User: A lone phenylalanine sits among the aliphatic side chains of this site, on the DNA binding domain-containing protein of an archaeal methylated-DNA-[protein]-cysteine S-methyltransferase. How does this 64-residue minibinder meet it?

Target sequence: MSKGKSWREKLEGEHPSHGKIVKILIPKPIDVDALMRQISEGNLVTDEQIRNRLARDNKADATCSKVTGIFIRIAAEAAEEDLQNGKKQITPYWRVIAKDGSLKPKFPGGIDHQKKLLEKEGHKVIQRGKKYFVVDFEKSLVKL

Starting binder: SMTLKEIDREYAEALREEMAKIEREAARLEREGLLDSPEERAEYRRAIENLRTRLRNWLATKNQ

Modelled complex:
């Protein structure tokens, strides 16, 4: 928090709460799935990148992280269901990782399943404490 | 593996949390004298009502 701003800066500055509601997007499930479908083999995207793209596309200030996480998990469950039903192309949900590069334990089949899928695409996964991380994940991130 | 009941509960909690955040922000601005415009007040009411409608619609799909 800056002290010593000029009177002009205070007069002309826009604080997020001054006369403006912060717009938080509650995304549509299908829009989350559509973004996940854009991630090609060998690449990764974080849940934060998904949220930021949804916010930009909808002129929102941010996207609800809890709802986005729920819809990512729904898309992952739907993808595994599609695979069981004989679909050849499914939403590549395993390519979505956390902001810190960690795997998502609530995905279908848990950590072991996501790890195997990522390893098939050339990624290395290590355990640090209770979390599992993609080694050098930032080198595999793509822009949304 | 998650269940549809767990999903509905998590979604409802997430939306109620967002409504509570909006209510707290509006209350704070009112206390500070920063929420003077009828348009701004209406904006907060609309934001909360939109979330209530979104939650109501989500839960209604379970009953169909």
């Amino acid at each position: 928090m800056s002290k010593g701003k000029s009177w002009r800066e205070k007069l002309e500055g826009e604080h997020p709460s001054h006369g403006k509601i912060v717009k938080i997007l509650i995304p549509k499930p299908i829009d989350v799935d559509a973004l996940m479908r854009q991630i090609s083999e060998g690449n990764l995207v974080t849940d934060e990148q998904i949220r930021n793209r949804l916010a930009r596309d909808n002129k929102a200030d941010a996207t609800c992280s809890k709802v986005t996480g729920i819809f990512i998990r729904i898309a992952a469950e739907a993808a595994e269901e599609d695979l069981q039903n004989g679909k050849k192309q499914i939403t590549p949900y395993w390519r979505v990782i956390a902001k810190d590069g960690s795997l998502k334990p609530k995905f279908p089949g848990g950590i072991d399943h996501q790890k195997k899928l990522l390893e098939k695409e050339g990624h290395k996964v290590i355990q640090r404490g209770k979390k599992y991380f993609v080694v050098d994940f930032e080198k595999s991130l793509v822009k949304l | 593996s998650m269940t549809l009941k767990e999903i509905d509960r998590e979604y409802a909690e997430a939306l109620r949390e967002e409504m509570a955040k909006i209510e707290r922000e509006a209350a704070r601005l009112e206390r500070e004298g920063l929420l003077d415009s009828p348009e701004e007040r209406a904006e907060y009411r609309r934001a909360i009502e939109n979330l209530r409608t979104r939650l109501r619609n989500w839960l209604a799909t379970k009953n169909q």

Model: That residue is the target's Phe71, which forms a hydrophobic patch with Ile26, Val67, Ile70 and Ile74. The binder covers it with two helices, using Ile7, Tyr11, Leu15, Leu51 and Trp58, and reaches toward the target loop around Ile21. All structures and outcomes here come from computation, with no assay behind them.

User: What happens with E10R, R28S, L29F and E40A together?

Model: The calculation strongly disfavors them, and finds no reliable binding pose. The binder's Glu10 forms a salt bridge with target Arg73, Arg28 and Leu29 meet target Ser17, and Glu40 hydrogen-bonds to the target's Gly19 backbone. Arginine at 10 would face a like charge, but no single edit can be blamed.

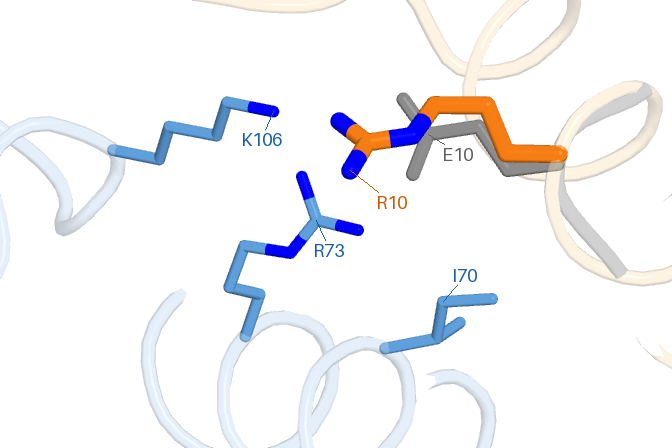
E10R is overlaid on the earlier pose near Ile70, Arg73 and Lys106, with the old side chain gray, the new one orange and the target's residues blue. In every panel, a dashed line is a polar contact in that particular model; the text counts only contacts that most of the models share.

User: And S1R, A14V, L29Y and A47I?

Model: This set is also heavily disfavored, leaving the binder's placement uncertain. Originally, binder Ser1 and Ala47 only graze target Glu77 and Ile21, while Ala14 rests on target Lys66 and Leu29 on Ser17. All four edits add bulk, so crowding is one possible cause.

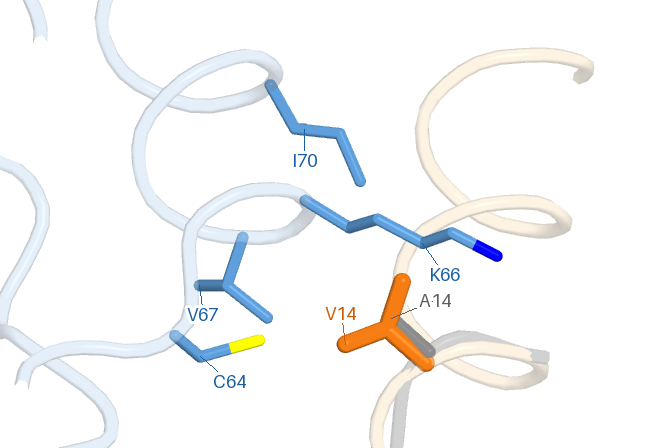
A14V is overlaid on the earlier pose beside target Cys64, Lys66, Val67 and Ile70.

User: What about E18Q alone, in the first helix?

Model: It is sharply disfavored by the calculation. The binder's Glu18 lies against target Cys64, and with glutamine no dependable pose emerges. The two side chains are similar in shape, so the negative charge may matter, though the contact doesn't show why.

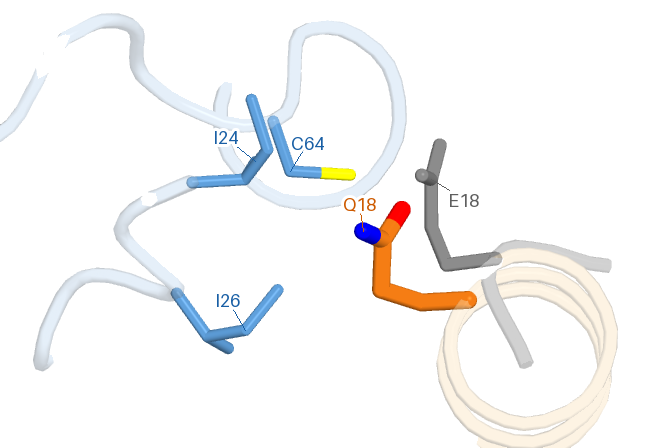
E18Q is shown with target Ile24, Ile26 and Cys64.

User: How do M2K, Y11G, E40D and E43D fare?

Model: The prediction goes heavily against them and offers no trustworthy complex. Binder Met2 leans on target Arg73 and Ile74, Tyr11 covers Val67 and Phe71, and Glu40 and Glu43 reach Gly19 and Ile21. Glycine removes a whole ring and the aspartates shorten the reach, any of which could contribute.

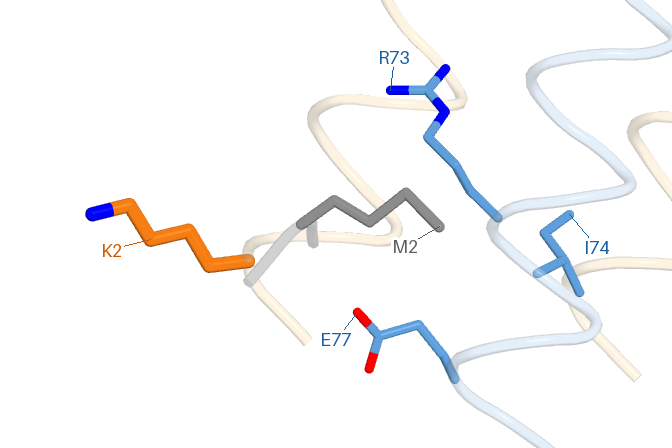
M2K is overlaid on the earlier pose near target Arg73, Ile74 and Glu77.

User: What does E25A do?

Model: The calculation disfavors it by a wide margin, and the pose becomes unreliable. Glu25, in the binder's first helix, only brushes target Ser17, so its contacts don't explain the loss.

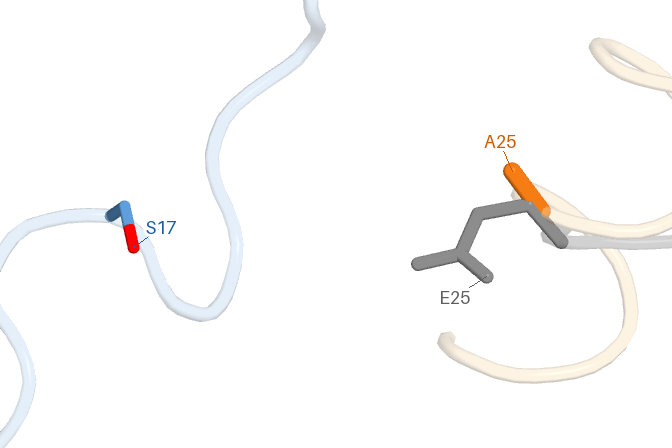
E25A is shown with target Ser17.

User: And L29V, a turn further along?

Model: That too is strongly disfavored. Binder Leu29 rests against target Ser17, whereas the valine variant has no settled position. Valine is shorter and less suited to helices, and either could play a part.

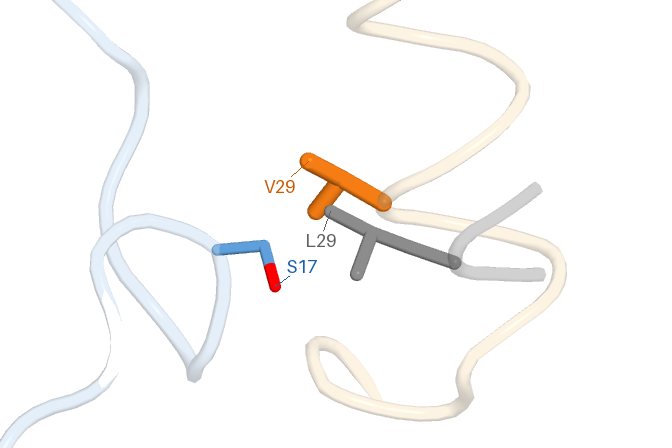
L29V is overlaid on the earlier pose beside target Ser17.

User: What comes of Y11F?

Model: It is heavily disfavored in this design. The binder's Tyr11 sits on target Val67 and Phe71, and removing just its hydroxyl leaves no credible pose. No hydrogen bond from that hydroxyl to the target is seen, so the reason is unclear.

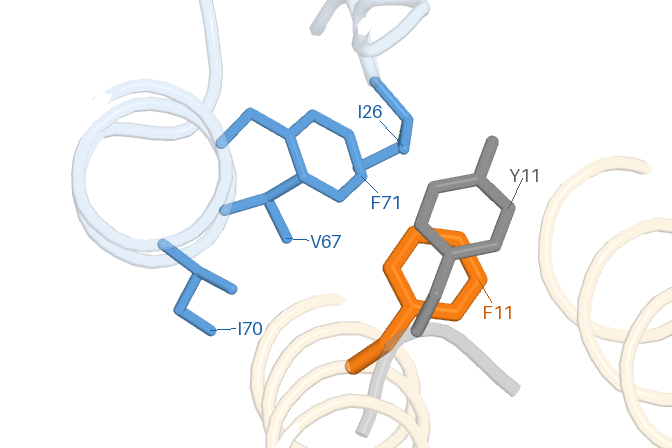
Y11F is shown among target Ile26, Val67, Ile70 and Phe71.

User: How about L15F?

Model: The calculation comes down firmly against it and cannot place the binder with confidence. Its Leu15 nestles against target Ile26, where a rigid, larger ring may fit less well than leucine.

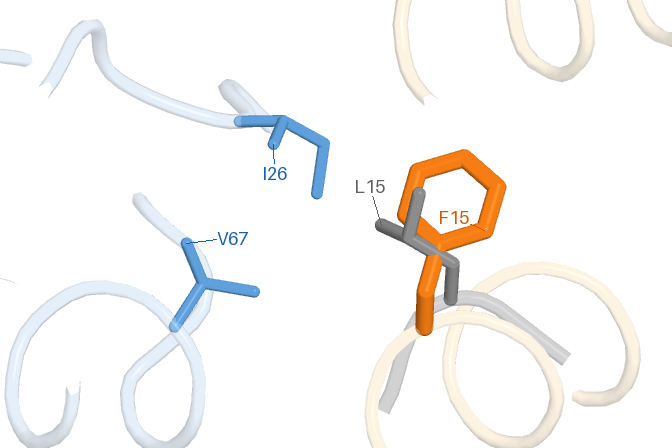
L15F is overlaid on the earlier pose near target Ile26 and Val67.

User: And reversing a charge with E17R?

Model: The reversal is strongly disfavored, with no reliable pose. Binder Glu17 forms a salt bridge with target Lys66, so arginine probably turns an attraction into a repulsion. The starting design is still the running best.

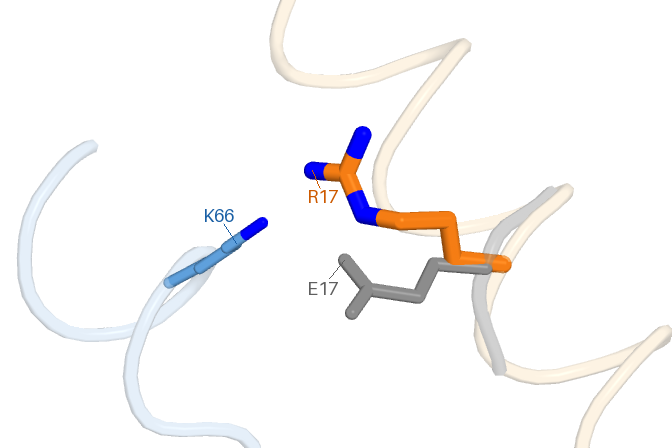
E17R is overlaid on the earlier pose beside target Lys66.

User: What about the same swap at another position, E25R?

Model: This edit is favored by the calculation and becomes the running best. Where binder Glu25 skims target Ser17, Arg25 hydrogen-bonds to the target's Lys20 backbone and lies against Val22. Arginine's length and hydrogen-bond donors seem to suit the loop's exposed backbone. Binder Leu29, Leu34 and Leu35 also gain contact with target Gly19, Leu34 through a backbone hydrogen bond, while Glu40 loses its own bond there.

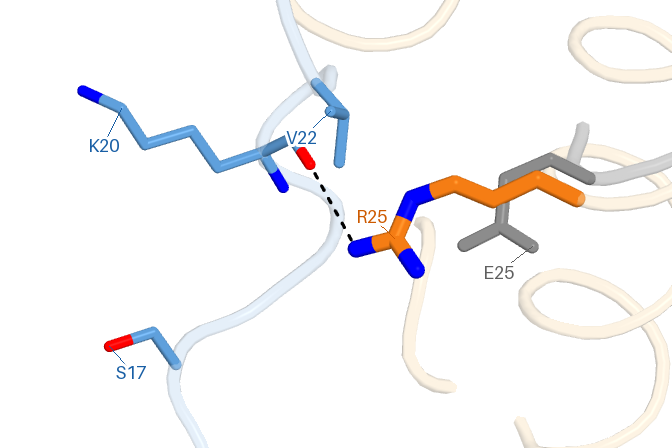
E25R is shown with target Ser17, Lys20 and Val22.

User: With Arg25 carried forward, what does E43M do?

Model: It is strongly disfavored against the running best. Glu43, in the binder's second helix, lies against target Ile21, which methionine hardly reaches. The loop hydrogen bonds from binder Arg25 and Leu34 vanish, as does Leu35's contact with target Gly19. A greasier side chain apparently need not sit better beside an isoleucine.

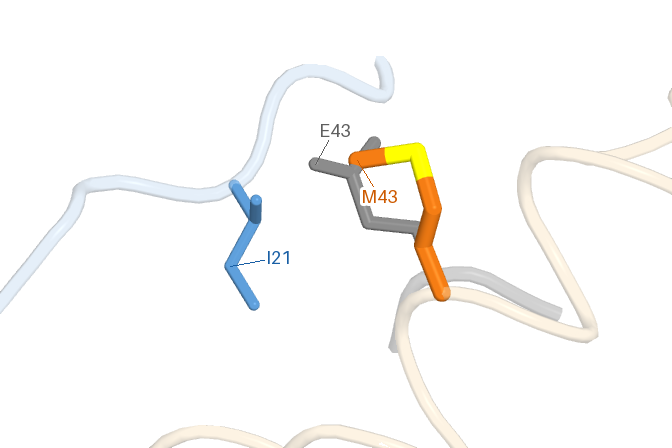
E43M is shown with target Ile21.

User: And E40L, in the same helix?

Model: The calculation is essentially indifferent, so the edit is not kept. Leucine touches target Gly19 just as the binder's Glu40 does, while binder Leu34 and Leu35 lose their contacts with that glycine. The charge at 40 seems dispensable here.

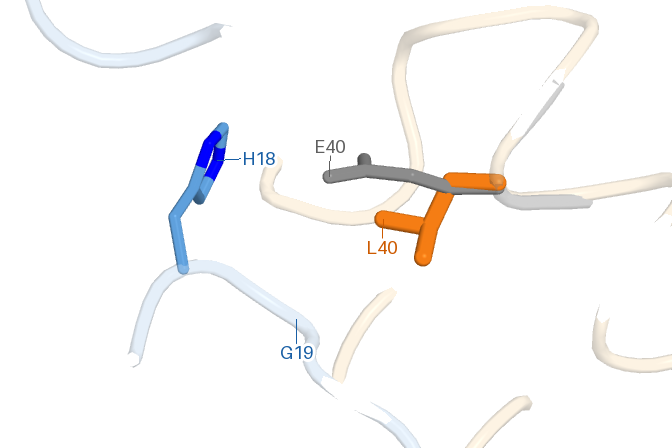
E40L is shown near target His18 and Gly19, with the old binder laid onto the new pose.

User: What if I7V, Y11F, E40L and A47Q come together?

Model: The combination is favored, and all four edits join Arg25 in the running best. Binder Val7 keeps isoleucine's contact with target Ile74, and Phe11 adds Ile26 to Val67 and Phe71. Leu40 moves from target Gly19 to Lys20 and Ile21, and Gln47 hydrogen-bonds to the Val22 backbone, where alanine only grazed Ile21. Binder Leu29 shifts from Gly19 to Lys20, while Arg25's bond to Lys20 and Leu34's to Gly19 are lost.

No edit can take sole credit. Y11F alone is strongly disfavored in the starting design and E40L alone is neutral after E25R, so context appears to matter.

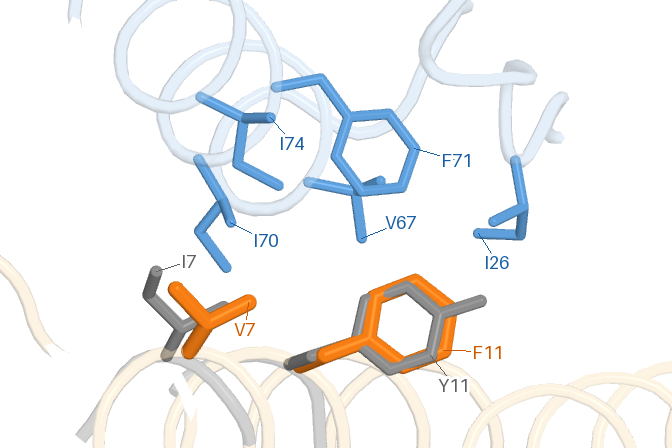
Y11F and I7V are shown with target Ile26, Val67, Ile70, Phe71 and Ile74.

User: From there, how does L15V do?

Model: The calculation disfavors it. Binder Leu15 presses on target Ile26, but valine only skims Ile26 and Val67. Binder Glu18 and Leu40 gain contacts with target Ile24 and Gly19, yet Tyr44 and Gln47 lose their hydrogen bonds to the loop backbone, and Leu29 leaves target Lys20. With phenylalanine disfavored earlier, leucine looks like the best fit of the three.

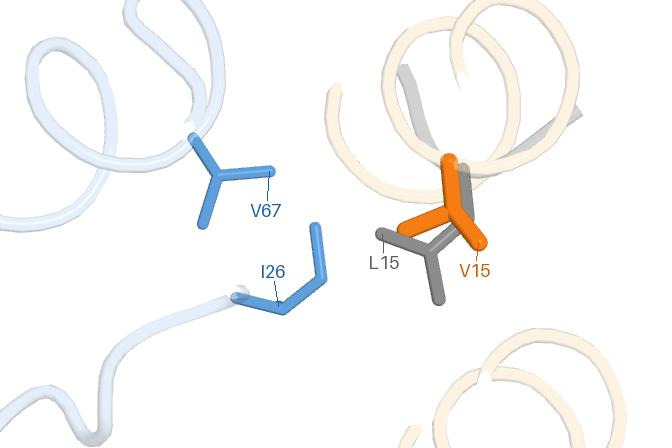
L15V is shown with target Ile26 and Val67.

User: What of L15D, E18Y, L34M and R54K?

Model: Together they are heavily disfavored, and no convincing pose remains. In the running best, Leu15 meets target Ile26, Glu18 meets Cys64, Leu34 holds Lys20, and Arg54 hydrogen-bonds to the backbone of Ile26 and Pro27. Aspartate puts a charge against hydrophobic surface and lysine offers fewer donors than arginine, but their effects can't be separated.

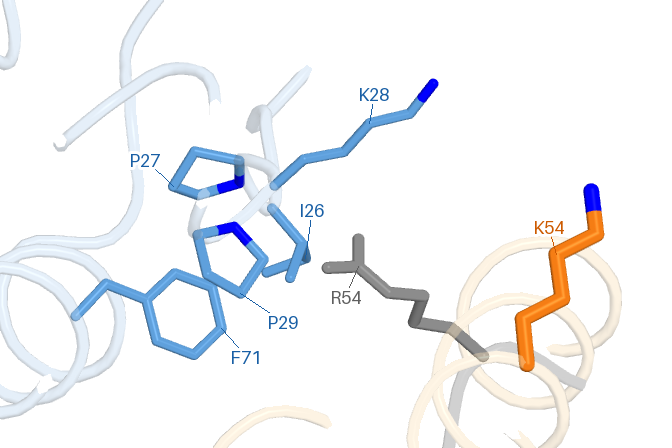
R54K is overlaid on the earlier pose near target Ile26, Pro27, Lys28, Pro29 and Phe71.

User: What happens with R25A?

Model: It is disfavored by the calculation. Binder Arg25 lies along target Val22, whereas alanine makes no lasting contact. The loop bonds from binder Tyr44 and Gln47 and Leu29's contact with target Lys20 disappear, although Leu34 and Gln47 pick up target His18 and Ile21. Arginine's reach may help hold the loop in position.

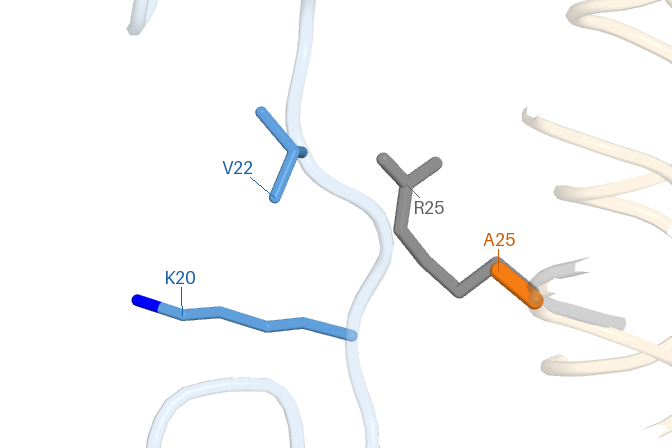
R25A is shown with target Lys20 and Val22.

User: And M2E, E10W, Y44G and R54E?

Model: The prediction strongly disfavors this group and yields no dependable complex. The edits replace binder Met2 beside target Arg73 and Glu77, Glu10's salt bridge to Arg73, Tyr44's hold on Lys20 and Ile21, and Arg54's backbone bonds. Glutamate cannot normally donate to backbone carbonyls, though that is only one candidate cause.

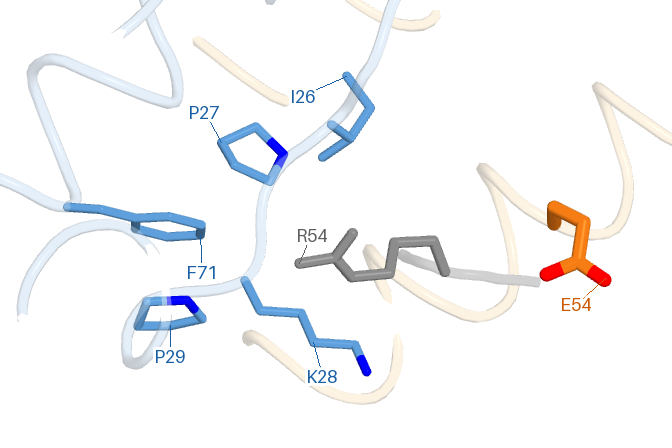
R54E is overlaid on the earlier pose near target Ile26, Pro27, Lys28, Pro29 and Phe71.

User: How about V7I, L34V, Q47I and R54L?

Model: These are disfavored by a large margin, with the pose left uncertain. In the running best, Val7 touches target Ile74, Leu34 holds Lys20, and Gln47 and Arg54 bond to the target backbone. Hydrophobic side chains at 47 and 54 cannot make those bonds, a plausible but unisolated cause.

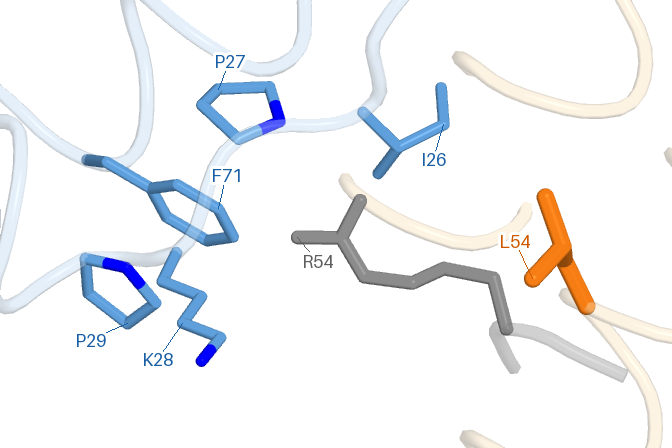
R54L is overlaid on the earlier pose near target Ile26, Pro27, Lys28, Pro29 and Phe71.

User: Which design is best overall, and what does this target want?

Model: The best carries I7V, Y11F, E25R, E40L and A47Q. The calculation greatly favors it over the start and predicts its interface confidently.

Final binder: SMTLKEVDREFAEALREEMAKIERRAARLEREGLLDSPELRAEYRRQIENLRTRLRNWLATKNQ

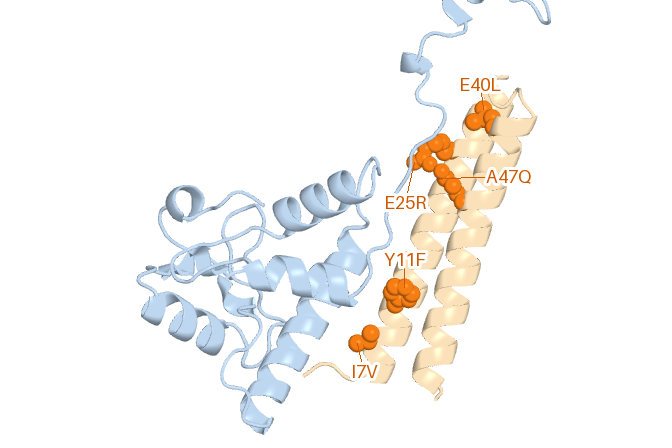
The final complex shows the target in pale blue, the binder in pale orange and the side chains that differ from the start as orange spheres.

The predictions favor hydrophobic cover for the target's Ile26, Val67, Phe71 and Ile74, supplied by binder Val7, Phe11, Leu15, Leu51 and Trp58, though the last two are never varied. Beside that patch, they favor acidic binder residues: Glu17 facing target Lys66, Glu18 by Cys64 and, less certainly, Glu10 facing Arg73.

Along the target loop from Lys20 to Pro27, they favor long side chains and hydrogen-bond donors. Binder Arg25 has the most direct support, while evidence for Tyr44, Gln47 and Arg54 comes from combined edits. Leu29, Leu34, Leu40 and Glu43 complete the contact around target Lys20 and Ile21.

The edits to avoid, by these predictions, are valine or phenylalanine at binder position 15, arginine at 17, glutamine at 18, alanine at 25, valine at 29 and methionine at 43, bearing in mind that an edit's effect can change with its neighbors.